The target is a DUF4364 family protein from Bacillota: MIHDENTNNKLLVLFVLEKLEMPVSEDLLLEMCSIDNNWIPYLYCKQVINEIIQSGLATKISSQSSRTPLVSLTSDGRICLAHFYNDIPLSTQDEVKEFVKQHRINYRKKQEFISDYFKNNDGSYTVSLKIMEVTQTLIDLKLVVATRAIATSIAANWNEKAPEVYRMLYEQLVEN

The starting design is a 73-residue minibinder: RRRDRRLKAIYVFRIEYKGKKYVVIVFVFEDGSVRVYPYELDDDNRIDEDDLRFFRRLLRKHGRVYIIDIRLR

Modelled complex:
Amino acid sequence: MIHDENTNNKLLVLFVLEKLEMPVSEDLLLEMCSIDNNWIPYLYCKQVINEIIQSGLATKISSQSSRTPLVSLTSDGRICLAHFYNDIPLSTQDEVKEFVKQHRINYRKKQEFISDYFKNNDGSYTVSLKIMEVTQTLIDLKLVVATRAIATSIAANWNEKAPEVYRMLYEQLVEN
Amino acid sequence: RRRDRRLKAIYVFRIEYKGKKYVVIVFVFEDGSVRVYPYELDDDNRIDEDDLRFFRRLLRKHGRVYIIDIRLR
């Protein structure tokens, strides 16, 4: 199947979103596809991102606490990618996979994972868990638990588990 | 072979020539490499204040965005 360059750029962005497996800010998607990897020239990447959102292959989610909307692949986008997967050159697929694998830690470094806990008046504990991205809060959770031991365990695991928790919440609450 | 290169500066040349508008975006990296992207502007590819804010966010405390307006006859 033969595609024009705009169609190929759309498939590439859909593939990147699939491999990331979590919602990402539009800024990070642009940075990743255009600035870091030069897969798509900046203005064309911006255009393609808008087009896949307008056609329903990806969705943009605004949060009241977020300065930059999050972008995620929709069910229609996954179906489209699955049908045209083989039109993406194998070398490009490998490059995207390798980039995502090698730089998943860099995304976590650009996101700050904050945990703390405090004792409530009734003897229970409140655990505060946050994901911050530069200047915005992506997640702010409060959990009430019975013991300090539980609170300590949750707070200690947050730094490692936060990306997976974020992905799971998004998958359960936004996609059906 | 892909590299993790830190962006040092971004130049945005906004050019008007014989009634047409162009932009040239230059990404300058700390290793001295550059990428140059010329665009003829139309309804589908524009650069606006949101783009300039994004560029400033990319550079944070480590570099500058330079905006140069050029009018050619």
């Amino acid at each position: 199947m033969i595609h024009d360059e705009n169609t190929n750029n759309k498939l590439l962005v859909l593939f990147v979103l699939e491999k990331l497996e979590m919602p990402v800010s539009e800024d990070l998607l642009l940075e990743m596809c255009s600035i870091d990897n030069n897969w798509i020239p900046y203005l064309y990447c911006k255009q393609v991102i808008n087009e896949i959102i307008q056609s329903g292959l990806a969705t943009k989610i605004s949060s009241q606490s977020s300065r930059t909307p999050l972008v995620s692949l929709t069910s229609d986008g996954r179906i489209c990618l699955a049908h045209f997967y083989n039109d993406i050159p194998l070398s490009t697929q490998d490059e995207v996979k390798e980039f995502v694998k090698q730089h998943r830690i860099n995304y976590r470094k650009k996101q700050e994972f904050i945990s703390d806990y405090f004792k409530n008046n009734d003897g229970s504990y409140t655990v505060s868990l946050k994901i911050m991205e530069v200047t915005q809060t992506l997640i702010d959770l409060k959990l009430v638990v019975a013991t300090r031991a539980i609170a300590t365990s949750i707070a200690a695991n947050w730094n490692e588990k936060a990306p997976e928790v974020y992905r799971m919440l998004y998958e359960q609450l936004v996609e059906n | 072979r892909r590299r993790d290169r830190r962006l040092k500066a971004i130049y945005v040349f906004r050019i008007e020539y014989k009634g047409k508008k162009y932009v040239v975006i230059v990404f300058v990296f700390e290793d001295g490499s550059v990428r140059v992207y010329p665009y003829e502007l139309d309804d589908d590819n524009r650069i606006d204040e949101d783009d300039l804010r994004f560029f400033r966010r990319l550079l944070r405390k480590h570099g500058r965005v330079y905006i140069i307006d050029i009018r050619l006859r």

The site is largely helical. The binder's third strand runs past target Ser34, Ile35, Asn38, Pro41 and Leu43, while its helix lies against target Asp27, Leu30, Glu31, Tyr42 and Lys46. All structures and outcomes here are computed predictions, and real binding may differ. Each variant edits the binder and is compared with the current lead, initially the starting design.

Ile47→Phe, in a loop, gives a better predicted binder. The isoleucine has no steady contact with the target, whereas the longer phenylalanine just reaches target Leu43. That slight hydrophobic contact may contribute, though it is thin evidence for a cause. This variant becomes the current lead.

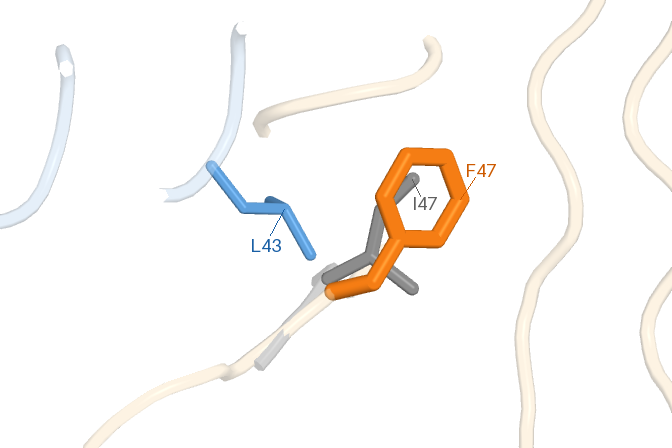
Ile47→Phe beside target Leu43, with the old side chain gray, the new one orange and target residues blue. In every panel, a dashed line is a polar contact in that particular model; the text counts only contacts that most of the models share.

With Tyr39→Trp, Asp51→Gln and Phe55→Lys together, predicted affinity decreases sharply, and the binder cannot be placed reliably. In the lead, Tyr39 on the third strand rests on target Pro41, Leu43 and Tyr44 and hydrogen-bonds to the Tyr42 backbone. On the binder's helix, Asp51 and Phe55 both contact target Tyr42, and Asp51 forms a salt bridge with target Lys46. This variant alone cannot apportion the loss.

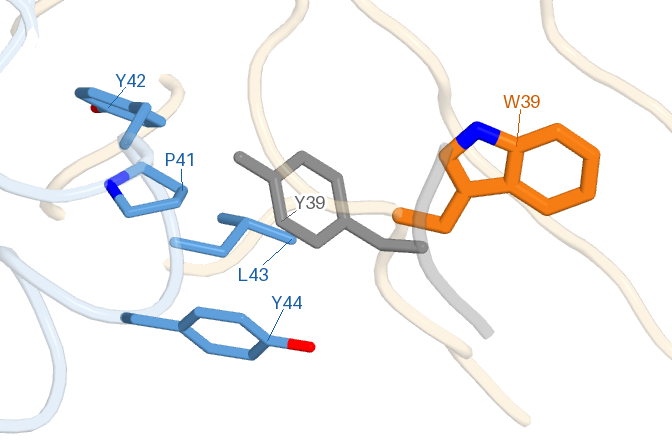
Tyr39→Trp laid onto the earlier pose, with target Pro41, Tyr42, Leu43 and Tyr44.

Phe54→Arg, on the helix, leaves predicted affinity essentially unchanged. Arginine keeps the ring's packing against target Asp27, Leu30 and Tyr42, adding salt bridges to Glu26 and Asp27 and a hydrogen bond to Tyr42. Target Ile35 meanwhile loses binder Leu58 and gains Phe29. The cost of desolvating the charges may offset the new bonds, and Phe54 stays.

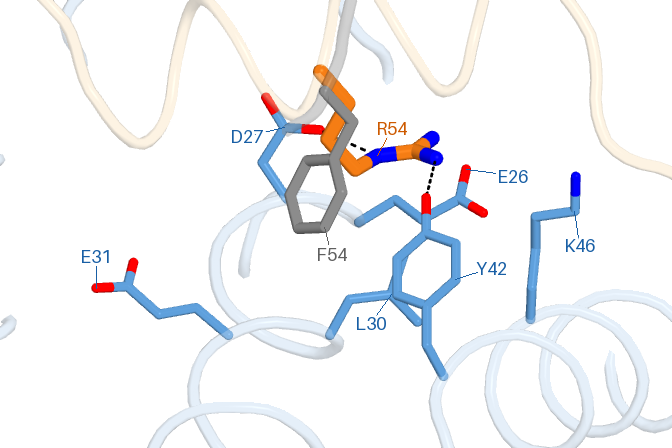
Phe54→Arg among target Glu26, Asp27, Leu30, Glu31, Tyr42 and Lys46.

One turn along, Leu58→Val scores about level with the current lead. Valine still meets target Glu31 and Ile35, and binder Phe54 now touches both, perhaps compensating for the shorter side chain. The leucine is retained.

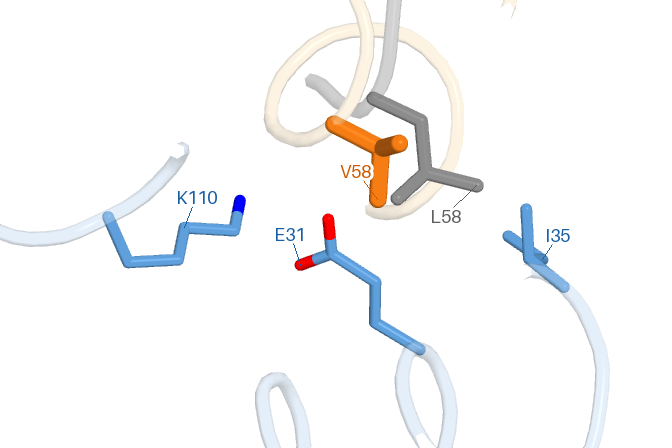
Leu58→Val with target Glu31, Ile35 and Lys110.

Arg60→Gly makes no appreciable difference to predicted binding. Neither residue has a lasting target contact from this helix position, and the edit is not kept.

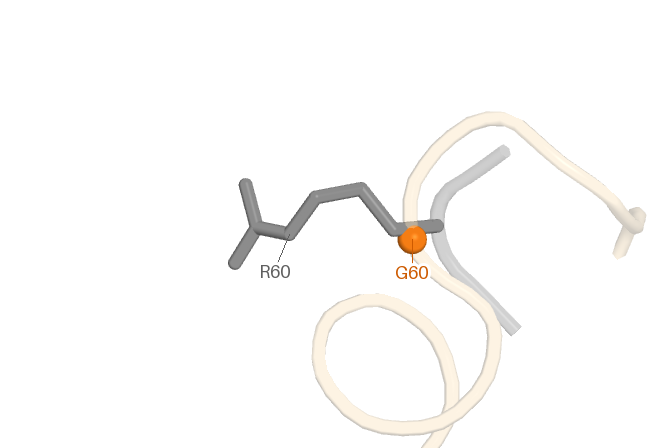
Arg60→Gly, with no target residue near enough to draw.

The combination Arg2→Leu, Arg35→Lys and Phe55→Glu is a far poorer predicted binder, with no dependable pose. Loop residue Arg2 has no steady contact in the lead, but Arg35, on the third strand, hydrogen-bonds to target Asn38 and the backbone of Ser34 and Ile35. Lysine may not reproduce that network, and glutamate replaces a ring lying against target Tyr42 with a charge. Either could be costly.

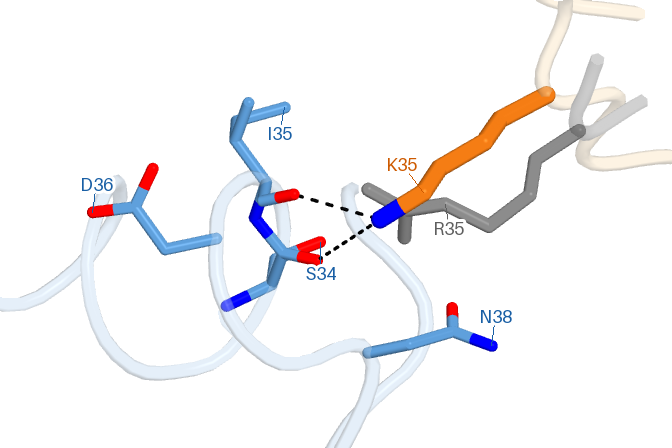
Arg35→Lys near target Ser34, Ile35, Asp36 and Asn38.

Phe55→Ile on its own is predicted to bind much worse. The phenylalanine packs against target Tyr42, but with isoleucine no convincing complex emerges. Hydrophobicity alone seems insufficient, and a β-branched side chain may fit this helix position badly.

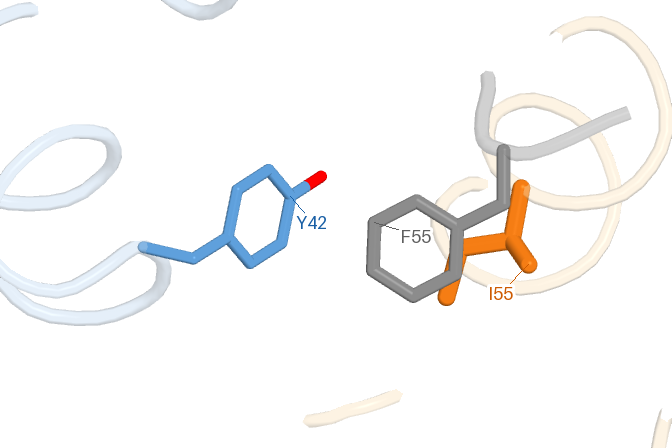
Phe55→Ile superposed on the earlier pose, beside target Tyr42.

Arg35→Thr, Tyr39→Val and Phe54→Met together score far below the current lead, and the pose becomes uncertain. The short threonine and valine probably cannot reach the hydrogen-bonding partners of Arg35 and Tyr39, while methionine removes the ring against target Asp27, Leu30 and Tyr42. The individual effects cannot be separated.

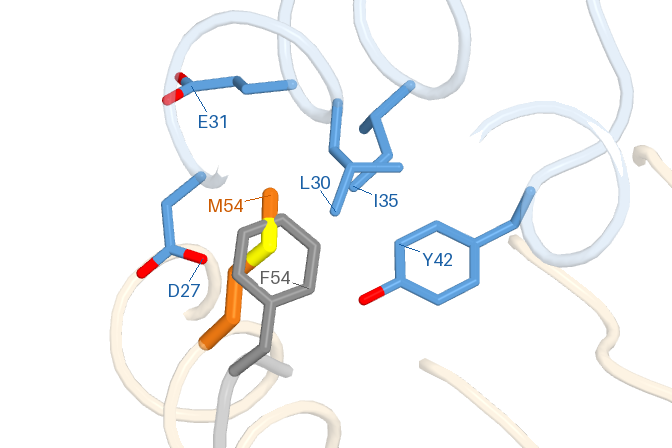
Phe54→Met with target Asp27, Leu30, Glu31, Ile35 and Tyr42.

For Phe55→Lys alone, predicted affinity decreases steeply, without a reliable placement. A flexible, charged side chain is presumably a poor substitute for the ring against target Tyr42. This edit could account for the first triple variant's loss by itself, although that does not clear its companions.

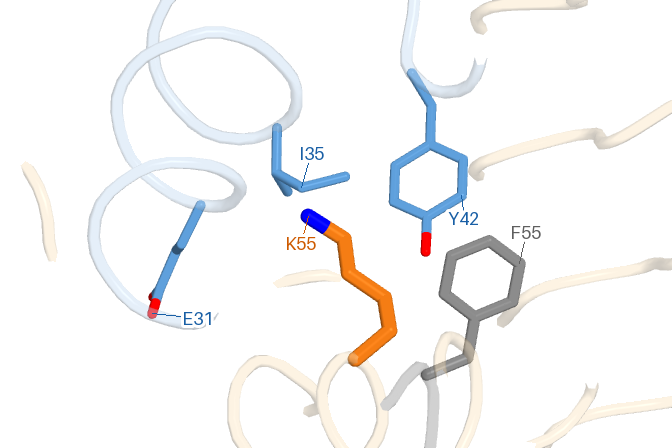
Phe55→Lys overlaid on the earlier pose, with target Glu31, Ile35 and Tyr42.

Tyr37→Glu, on the third strand, is predicted to bind much better. Tyrosine packs on target Pro41 and hydrogen-bonds to Asn38. Glutamate keeps the proline contact but bonds to the backbone of target Tyr42 instead, and binder Arg35 loses its bond to the Ile35 backbone. A carboxylate is a good acceptor for a backbone amide, which plausibly outweighs both losses. The current lead now carries Glu37 and Phe47.

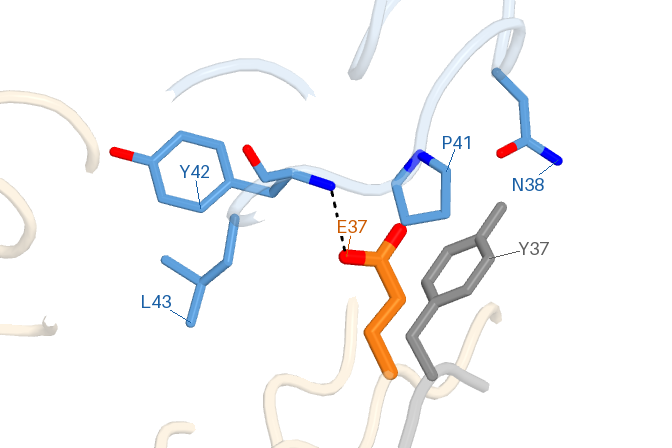
Tyr37→Glu beside target Asn38, Pro41, Tyr42 and Leu43.

Phe55→Leu yields a poorer predicted binder. Leucine still touches target Tyr42, as binder Ile25 now does too, but it probably covers the tyrosine less well than a flat ring does.

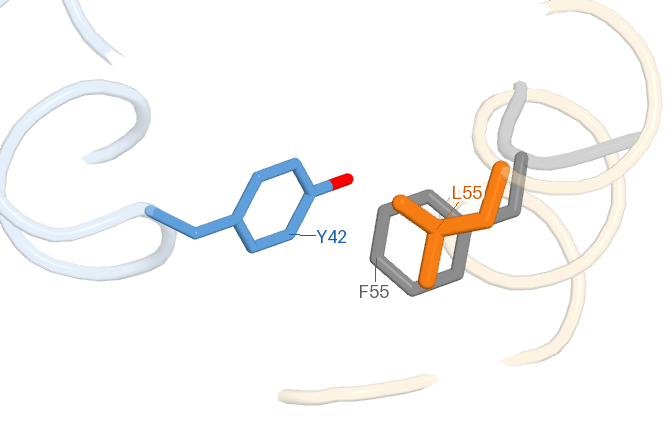
Phe55→Leu against target Tyr42.

With Asp51→Leu, predicted affinity decreases greatly and no trustworthy pose remains. Aspartate packs against target Tyr42 and Lys46, hydrogen-bonding to the first and pairing with the charge of the second. Leucine's side chain is similar in shape but can make neither bond, suggesting that the carboxylate is what matters.

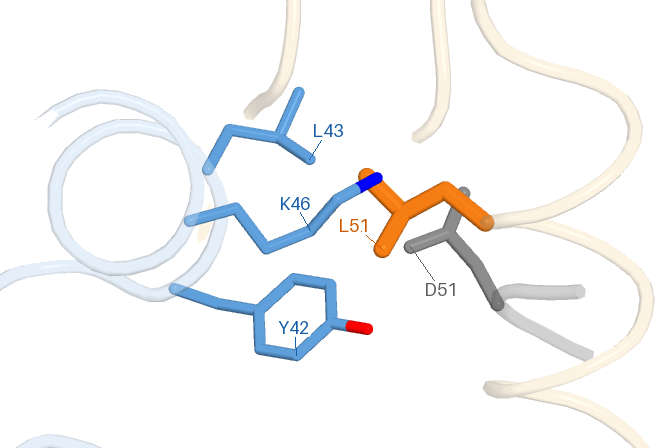
Asp51→Leu placed on the earlier pose, with target Tyr42, Leu43 and Lys46.

Arg14→Asn, Glu37→Tyr and Arg46→Val together score well below the current lead. Position 14, on the first strand, has no steady target contact either way, and loop position 46 keeps its backbone hydrogen bond to target Lys46. Tyr37 regains target Asn38, and binder Arg35 regains the Ile35 backbone, but the bond from position 37 to the target's Tyr42 backbone goes. Given the earlier single edit there, the reversal is the likeliest cause.

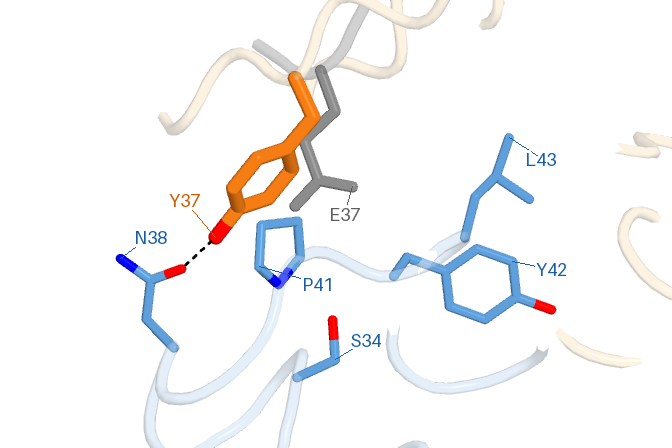
Glu37→Tyr with target Ser34, Asn38, Pro41, Tyr42 and Leu43.

A variant carrying Leu7→Ile, Phe27→Met and Phe29→Glu is predicted to bind worse. All three positions border target Ile35. Ile7, in a loop, still grazes it, and Met27, on the second strand, still packs against it, but neighbouring Glu29 loses the phenylalanine's light contact. Trading rings for a flexible chain and a charge may suit this hydrophobic spot poorly, despite new contacts from binder Ile25, Arg35 and Phe54.

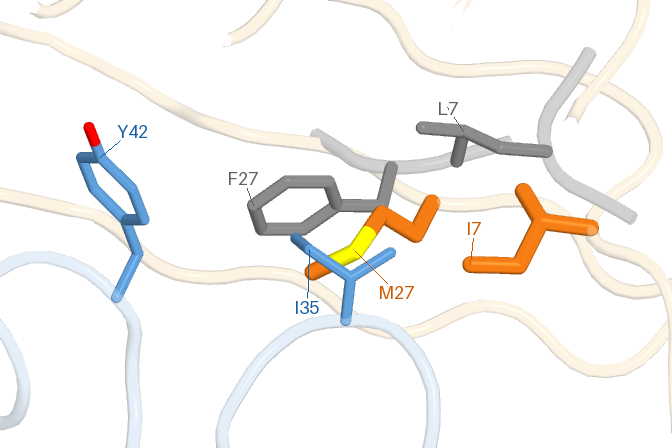
Phe27→Met and Leu7→Ile near target Ile35 and Tyr42.

Predicted affinity also decreases with Phe55→Tyr. The ring still packs against target Tyr42, so the contacts do not explain the loss. The added hydroxyl may be crowded or left without a partner.

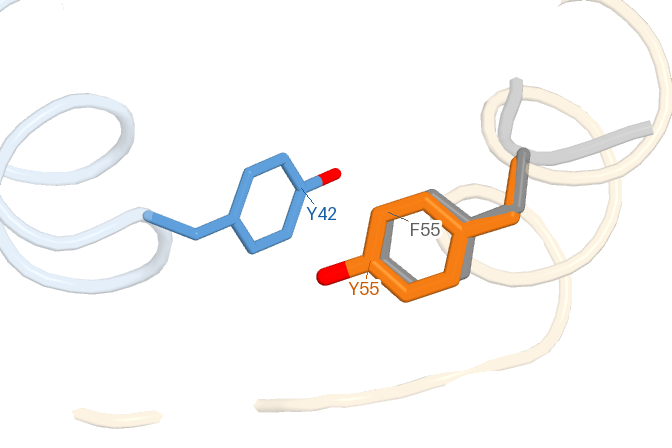
Phe55→Tyr next to target Tyr42.

Ile25→Asp, Tyr39→Phe and Phe47→Val make a much poorer predicted binder, whose position is unresolved. In the lead, Ile25 on the second strand brushes target Tyr42, Phe47 brushes Tyr42 and Leu43, and Tyr39 hydrogen-bonds to the backbone of both. The new charge, missing hydroxyl and smaller loop residue could each contribute.

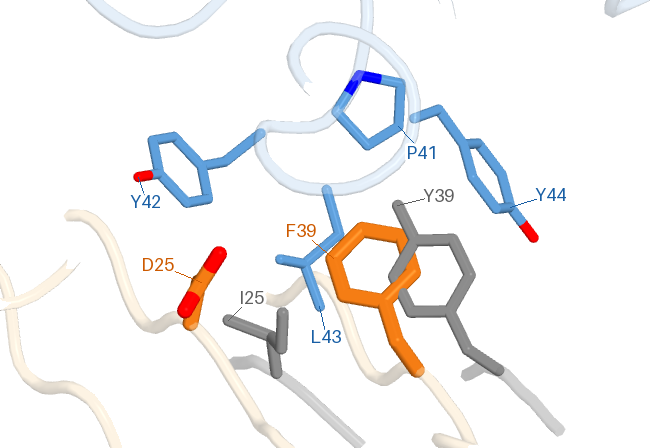
Tyr39→Phe and Ile25→Asp with target Pro41, Tyr42, Leu43 and Tyr44.

Asp4→Leu, Phe29→Trp and Arg46→Thr together score above the current lead. Where Asp4 has no steady contact, leucine reaches from its loop to target Asp36, Phe99 and His103. The larger Trp29 turns a glancing contact with target Ile35 into proper packing, and Thr46 keeps the backbone hydrogen bond to target Lys46. Added nonpolar contact is a plausible explanation, though no edit is isolated. All three are kept.

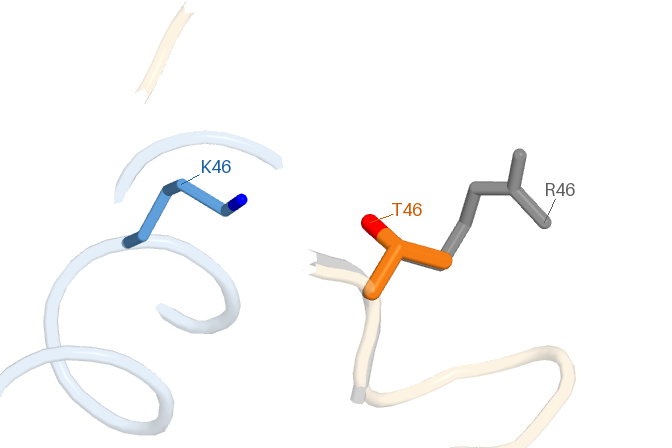
Arg46→Thr beside target Lys46, with the old binder laid onto the new pose.

That variant is the best of the run, a far better predicted binder than the start, with a confidently modelled interface. It carries Asp4→Leu, Phe29→Trp, Tyr37→Glu, Arg46→Thr and Ile47→Phe: RRRLRRLKAIYVFRIEYKGKKYVVIVFVWEDGSVRVEPYELDDDNTFDEDDLRFFRRLLRKHGRVYIIDIRLR

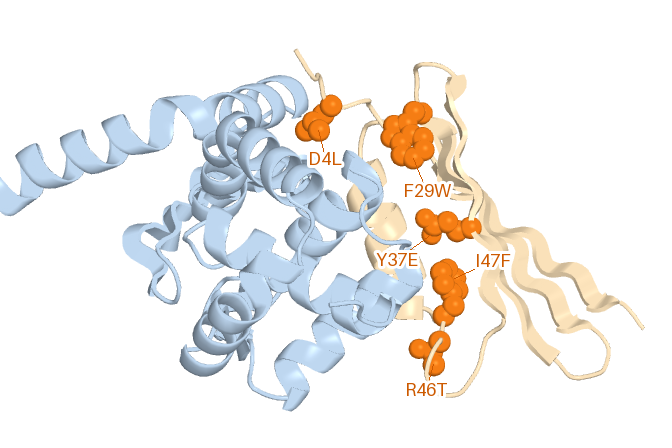
The final complex, with the target pale blue, the binder pale orange and side chains that differ from the start as orange spheres.

The predictions favor a binder built around target Tyr42. They want phenylalanine at binder position 55 against it, aspartate at 51 linking it to target Lys46, and glutamate at 37 bonding to its backbone, with Phe47 nearby at target Leu43. Binder Tyr39 and Arg35 supply further hydrogen bonds and look worth preserving, although they are only changed in combinations. Rings at 27 and 29 against target Ile35, and leucine at 4 toward target Phe99 and His103, appear helpful on similarly indirect evidence.

Binder positions 54, 58 and 60 tolerate the single edits tried, and 46 bonds through its backbone with each side chain tested. The predictions disfavor leucine at 51, tyrosine at 37, and every replacement tried for Phe55, even the conservative ones.